Designing a minibinder for an IFT52 GIFT domain-containing protein

A phenylalanine on a surface loop, flanked by tyrosines and acidic side chains, marks the binding site on our target, a bacterial IFT52 GIFT domain-containing protein. Every structure and binding effect described here comes from computation, and nothing has been measured.

The target, possibly one domain of a longer protein: MPRKIKIAWDISHLEFTIEDHYYFSILKSEIKRSGAVVKEVDSLKDIIKYDVAVLNYPEKPFTRMEAKLINRYIEGGNKVIITGYYNNEDRIADRINTLSRDFGLSLNKDQIRDKLNNEDGDQLLVVTSRVSSYNDSVSRVFLPCAASVSIKGTRVTPIILREKSRYSRRETVIAAEVKVGEGVFILLGTCVFWDNFAIRKYDNLRFSLNLLLG

The starting 91-residue minibinder: MDLAKISSRLIYIFLKFFFKYLRIKFKKNGGSDKELNKVKKYVVDNFNEGMDLESLIEIIEKLIEKSKEDKVVKKVLDKVVFKLKKIKENE

Modelled complex:
Amino acid sequence: MPRKIKIAWDISHLEFTIEDHYYFSILKSEIKRSGAVVKEVDSLKDIIKYDVAVLNYPEKPFTRMEAKLINRYIEGGNKVIITGYYNNEDRIADRINTLSRDFGLSLNKDQIRDKLNNEDGDQLLVVTSRVSSYNDSVSRVFLPCAASVSIKGTRVTPIILREKSRYSRRETVIAAEVKVGEGVFILLGTCVFWDNFAIRKYDNLRFSLNLLLG
Amino acid sequence: MDLAKISSRLIYIFLKFFFKYLRIKFKKNGGSDKELNKVKKYVVDNFNEGMDLESLIEIIEKLIEKSKEDKVVKKVLDKVVFKLKKIKENE
């Protein structure tokens, strides 16, 4: 059996907990079925024992010490995944950006809408095929209630773009990554794509596992 | 968040954030996960698709009345109702 991937799920910044059966039982079960381990950490100092750190909707700002720790963690070949939400709800963009700006990424305070590529006729229930990384066996993903991601600098690569719009030439980035030393920092504009209500829609489960394990 | 015109799919997404807020409030007030799970079950059992924020407030107010012997639950739910009413006023 290949080496077990160890995932730290942070709870020190008022994040959603992986232990919430109503919302994460499917993701948790599928992580274990894939041979990986996920454990909660209540201090970012503890992520150093793990290959991947997940910051799933962090509602507290990051201190400069925490940002430096995260930067060193990534430089050493590890992965950080951070998820937000639209409309700066709970000031989520403000909180995330205390960290993400160090990596040339920021979460905007907008609401991504798609009149044509959505579920149930609801423009906030965005669906897209434009997944350029972590896309093994992934055709389309469901990304409800997302904010866009701003990219600064040349090291940053979009992971997910909204479908092309006839009304604007600008690309709408929903997720992006940046390589930092030997590792990666990943920002997604929504935190709802991998909860129980979304994870079985389209290719969300496969995308989520590719994100965590790839 | 405009809860007055939420699709059925968005109702369950809203409840995710609502239950996170509840968990934070229970934790701050010495409440247990068992108490939280009872409240979650009551809300899930009574909050149907097509219902709005006012209906959620009414469900919680009913639960407060049924929980007057449990000071932690009542204290938390009173704070929750206050917040939901402020959100409704701003819509």

That phenylalanine is the target's Phe16. The binder lays its first helix across it, touching it with Lys16, Phe17 and Lys20, while Lys40 reaches in from the second helix. Each variant is made from the running best, initially this design, and compared with it.

Is binding impaired by F17W and K20M together? Yes, the prediction is that it is badly impaired. The binder's Phe17 rests against the target's Phe16, Tyr57, Tyr85, Cys191 and Val192, while its Lys20 forms a salt bridge with the target's Glu59 and a hydrogen bond to the Leu14 backbone. The variant finds no reliable placement. Tryptophan may be too bulky and methionine cannot make a salt bridge, but either could be responsible.

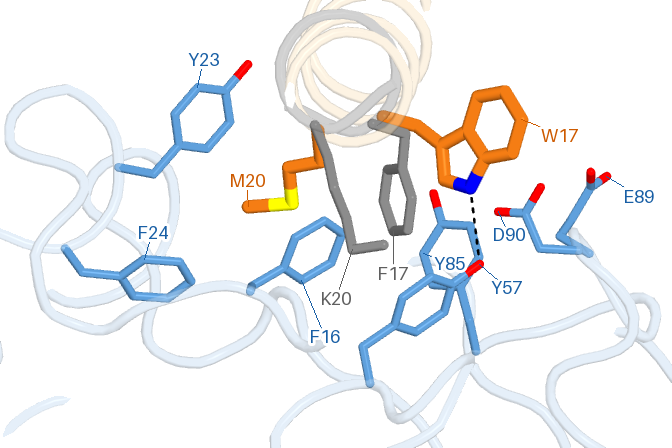
F17W and K20M near the target's Phe16, Tyr57 and Tyr85, with old side chains in gray, new ones in orange and target residues in blue. Throughout, dashed lines are the polar contacts of just the one model drawn; the description keeps to bonds found in a majority of the models.

With R9S and L15V, is binding tightened or loosened? Greatly loosened, by the look of the model. The binder's Arg9 pairs with the target's Glu119 and lies against Leu125 and Lys201, whereas its Leu15 only grazes the target's Tyr23. No convincing complex forms. Serine may be too small to fill arginine's place, although valine, a poorer helix former than leucine, could contribute.

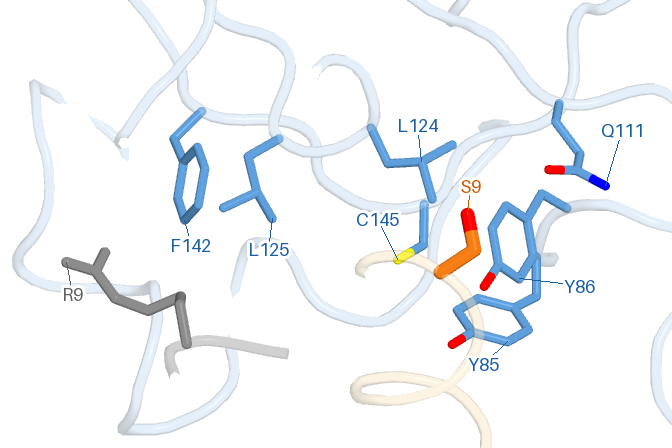
R9S laid onto the starting pose, near the target's Leu124, Leu125 and Phe142.

What consequence do F17I, I24R and K41Y have for binding? It is predicted to become much weaker, and the binder has no dependable position. In the starting design, the binder's Ile24 makes no lasting contact and its Lys41 just brushes the target's Tyr22. That casts suspicion on removing the well-packed Phe17 ring, without establishing it as the cause.

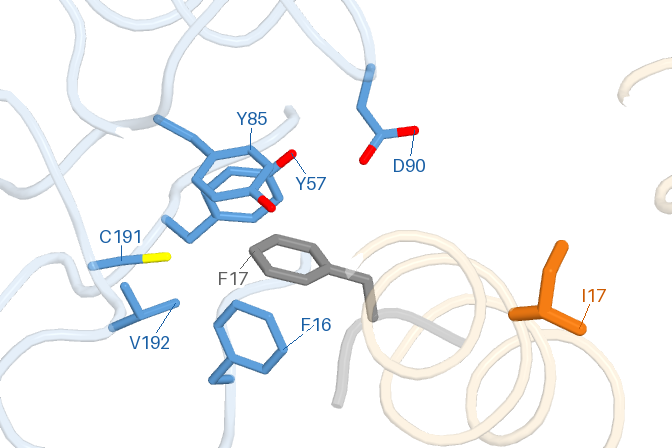
F17I laid onto the starting pose, among the target's Phe16, Tyr57 and Tyr85.

Are L15V, F19W and K20R likely to hurt the interaction? Yes, the model expects severe harm and cannot place the binder with confidence. The binder's Phe19 originally leans on the target's Tyr23, where tryptophan would need more room. Arginine keeps the charge of the binder's Lys20 but changes its reach and shape. These effects cannot be separated from each other or from L15V.

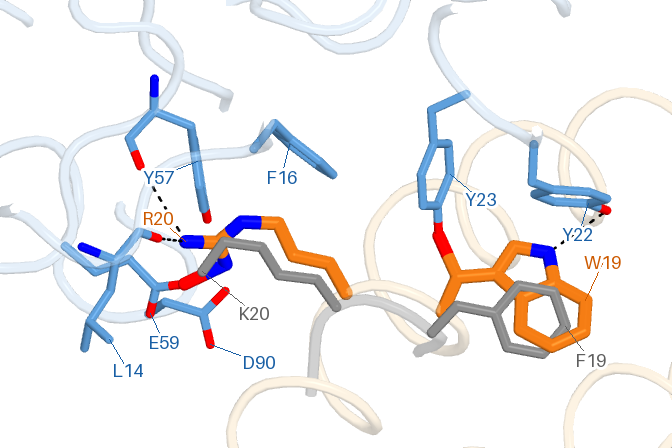
K20R and F19W beside the target's Tyr23, Phe16 and Glu59.

Do S7T, R9H and K16M compromise binding relative to the running best? No, they are a predicted improvement, and the binder shifts its pose. Its His9 gives up the salt bridge to the target's Glu119 but packs against Leu125, Phe142, Phe197 and Ala198. It also hydrogen bonds to the target's Lys201, whose charge sat uncomfortably near the arginine.

The binder's Met16 loses lysine's salt bridge to the target's Asp195 and hydrogen bond to the Cys191 backbone, but keeps Phe16, Tyr23 and Phe24 as neighbors and adds Val192. The binder's Thr7 has no regular contact, where serine skimmed the target's Asp122 and Leu125. Less charge plausibly suits these largely hydrophobic surfaces, though the credit belongs to the set. All three mutations are carried forward.

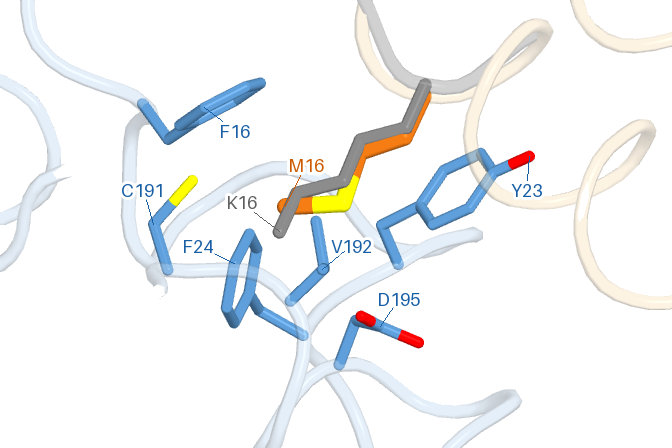
K16M among the target's Phe16, Tyr23, Phe24, Val192 and Asp195.

Is binding impaired by L10R and V81L? Not at all; it is enhanced in the prediction. The binder's Leu10 touched the target's Leu125, yet Arg10 has no steady partner here, and position 81, in the fourth helix, has none before or after. Elsewhere, the binder's Leu3 gains the target's Tyr22 and Tyr23, its His9 trades Phe142 and Ala198 for Pro144, and its Ile13 leaves Tyr85. The contacts do not clearly explain the gain. Both mutations join the running best.

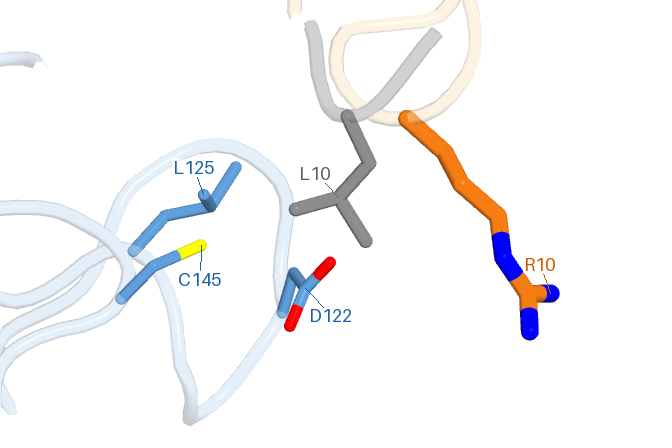
L10R near the target's Asp122, Leu125 and Cys145.

With K20L and K40Q, is binding tightened or loosened? Sharply loosened, as far as the model can tell, with no trustworthy bound arrangement. The binder's Lys20 pairs with the target's Glu59, and its Lys40 with the target's Asp20. Neither replacement is charged, so losing these salt bridges is a reasonable explanation. The mutations are dropped.

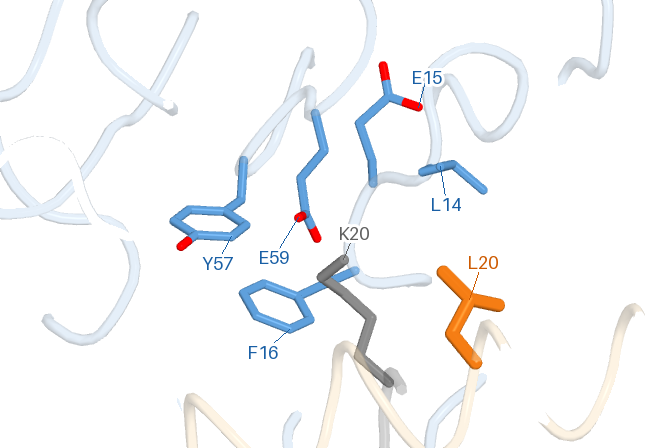
K20L beside the target's Leu14, Phe16 and Glu59.

What consequence does F17Y have for binding? Computed binding becomes far weaker. The binder's Tyr17 still meets the target's Phe16 and Tyr57 but no longer Tyr85. The binder's Met16 also loses the target's Asp195, and its Lys20 loses Tyr57. Only a hydroxyl has been added, which suggests that this pocket tolerates little extra length or polarity.

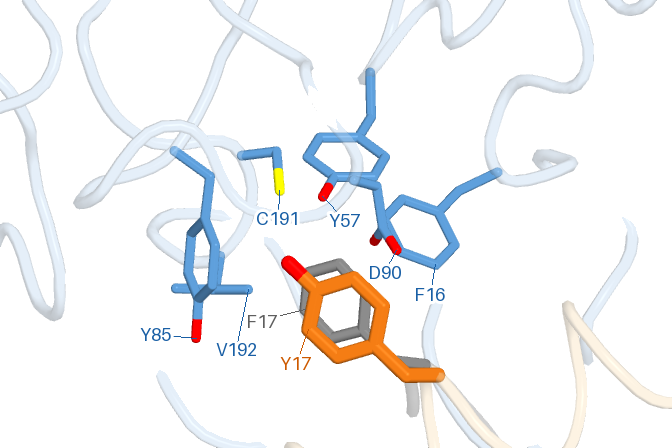
F17Y among the target's Phe16, Tyr57 and Tyr85.

Is Y12P likely to hurt the interaction? No, the predicted interaction stays about the same. The binder's Tyr12 packs and hydrogen bonds with the target's Tyr23 and Phe197, while proline keeps only the packing against Phe197. The binder's Leu3 and His9 also lose some contact. Proline usually disrupts helices, but may be tolerated this early in one. With no advantage gained, Tyr12 stays.

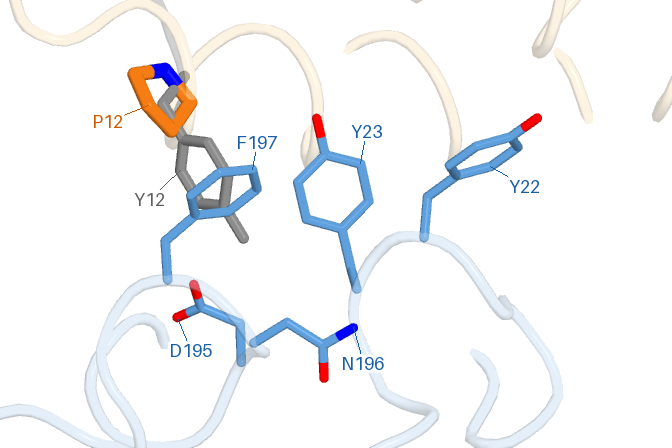
Y12P near the target's Tyr23 and Phe197.

Do F17H and K20R compromise binding relative to the running best? Yes, heavily, according to the prediction, which yields no credible complex. Histidine offers a smaller, polar ring to the target's Phe16, Tyr57 and Tyr85, and arginine may not reproduce lysine's fit with the target's Glu59 and Leu14 backbone. Either could account for the loss.

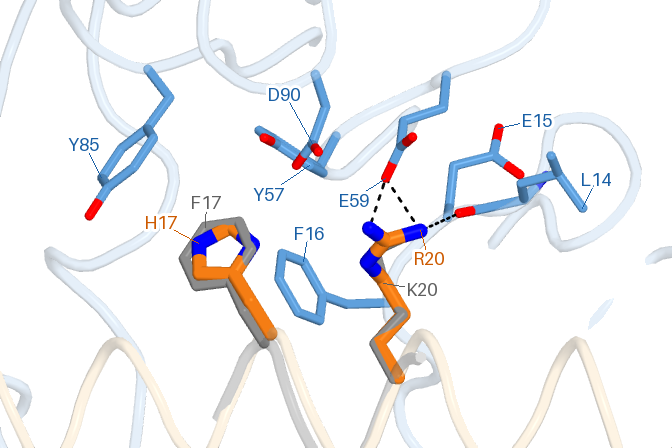
F17H and K20R near the target's Phe16, Tyr57, Glu59 and Tyr85.

Is binding impaired by K41I? No, it is roughly preserved in the model. The binder's Lys41 only skims the target's Tyr22, and isoleucine makes no lasting contact, so little seems to depend on this position. Contacts around the binder's Leu3, His9 and Arg10 rearrange without net benefit, and Lys41 is retained.

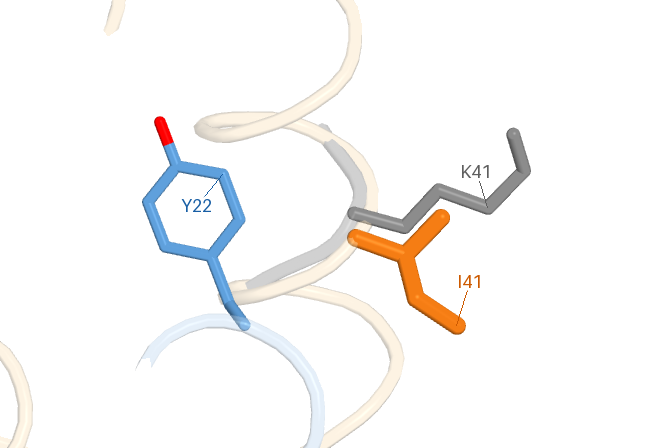
K41I beside the target's Tyr22.

With M1R and F17L, is binding tightened or loosened? Much loosened, judging by the prediction. The binder's Arg1 just reaches the target's Tyr22, where methionine had no regular contact. Its Leu17 keeps the target's Phe16 and Tyr57 but loses Tyr85, as tyrosine did. New contacts from the binder's Ala4 and Tyr12 do not compensate. Leucine probably fills the pocket less well than a flat ring, though M1R is not ruled out.

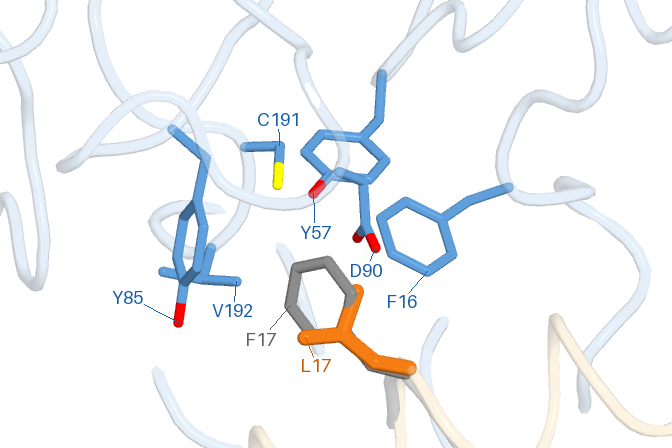
F17L among the target's Phe16, Tyr57 and Tyr85.

What consequence does I11K have for binding? Modelled binding becomes stronger, although neither side chain steadily touches the target. The binder's Thr7 now packs and hydrogen bonds with the target's Asp122, its His9 returns from Pro144 to Phe142, and its Leu3 leaves Tyr22 and Tyr23. The benefit appears indirect, perhaps because lysine suits an exposed helical position better than isoleucine does. I11K is carried forward.

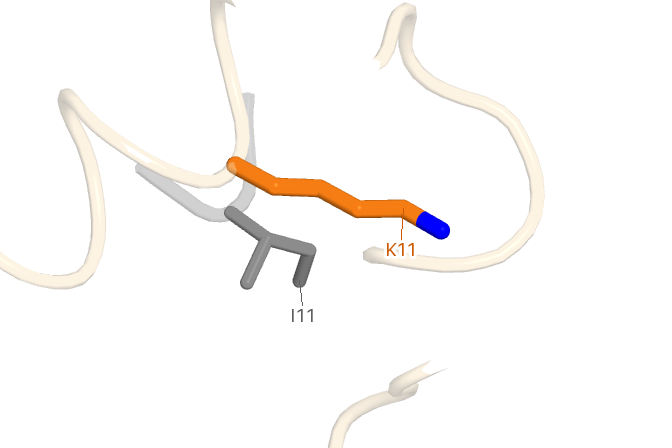
I11K on the binder, with no target residue close enough to be drawn.

Is K40Q on its own likely to hurt the interaction? Yes, it is expected to hurt a great deal. The binder's Gln40 hydrogen bonds to the target's Asp20 and packs against Tyr22, but the salt bridge is gone. The binder's Thr7 and Tyr12 also lose hydrogen bonds, and its Ile24 leaves the target's Leu14. A neutral partner for this aspartate seems insufficient, so Lys40 stays.

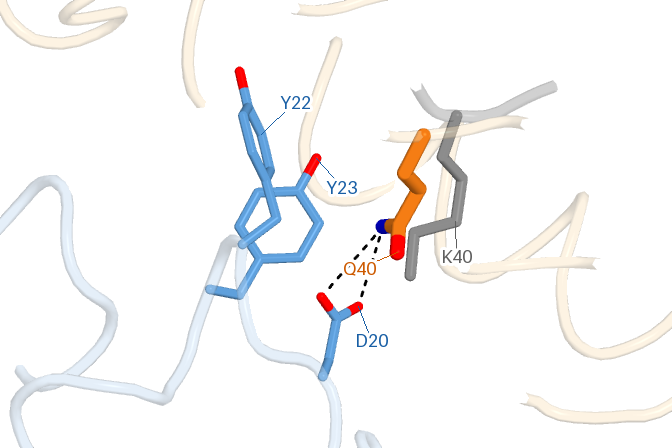
K40Q beside the target's Asp20, Tyr22 and Tyr23.

Does F17I alone compromise binding relative to the running best? Yes, the predicted loss is large. Of the target's Phe16, Tyr57, Tyr85 and Cys191, isoleucine retains only Tyr85. The binder's Ile13 gains Tyr85 too, but its Thr7 loses Asp122 and its Phe19 loses Tyr22. A short, branched side chain apparently cannot span the pocket, so hydrophobicity alone seems not to be enough.

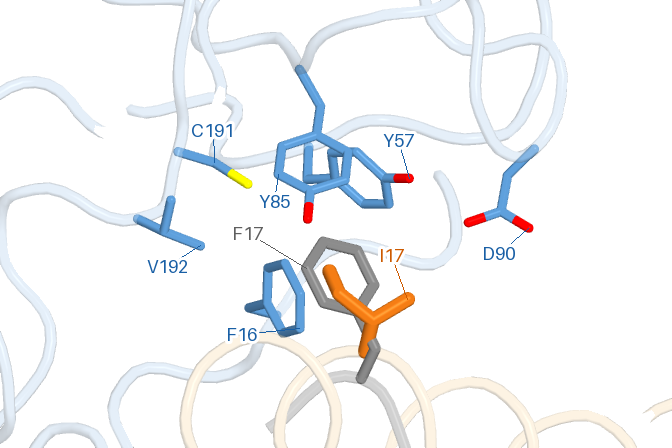
F17I among the target's Phe16, Tyr57, Tyr85 and Cys191.

The best design overall carries S7T, R9H, L10R, I11K, K16M and V81L. It is predicted to bind far better than the start, with a confidently modelled interface in which the binder's Arg10 now forms a salt bridge with the target's Asp122.

Its sequence is: MDLAKITSHRKYIFLMFFFKYLRIKFKKNGGSDKELNKVKKYVVDNFNEGMDLESLIEIIEKLIEKSKEDKVVKKVLDKVLFKLKKIKENE

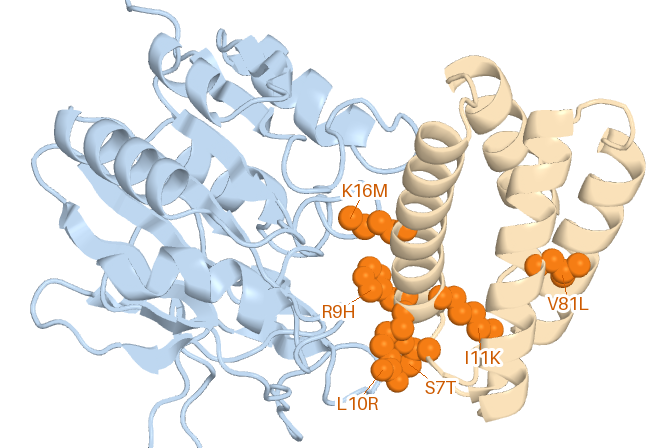
The final complex, with the target in pale blue, the binder in pale orange and side chains that differ from the start as orange spheres.

The predictions favor a binder with phenylalanine at position 17, spanning the target's Phe16, Tyr57 and Tyr85. Tyrosine and isoleucine each fare poorly there, as does every combination that replaces it. They also favor lysine at binder position 40 for the target's Asp20, and at position 20 for Glu59, although position 20 is only ever changed alongside others.

Along the binder's first helix, the favored combination sets His9 against the target's Leu125, Phe142 and Phe197, and Met16 against its Phe16, Tyr23 and Phe24. The binder's Thr7 and Arg10 supply polar partners for the target's Asp122, and lysine is preferred to isoleucine at position 11, away from the interface. Binder positions 12 and 41 look more forgiving. Above all, the models argue against reshaping the ring at position 17 or removing the positive charges that face the target's Asp20 and Glu59.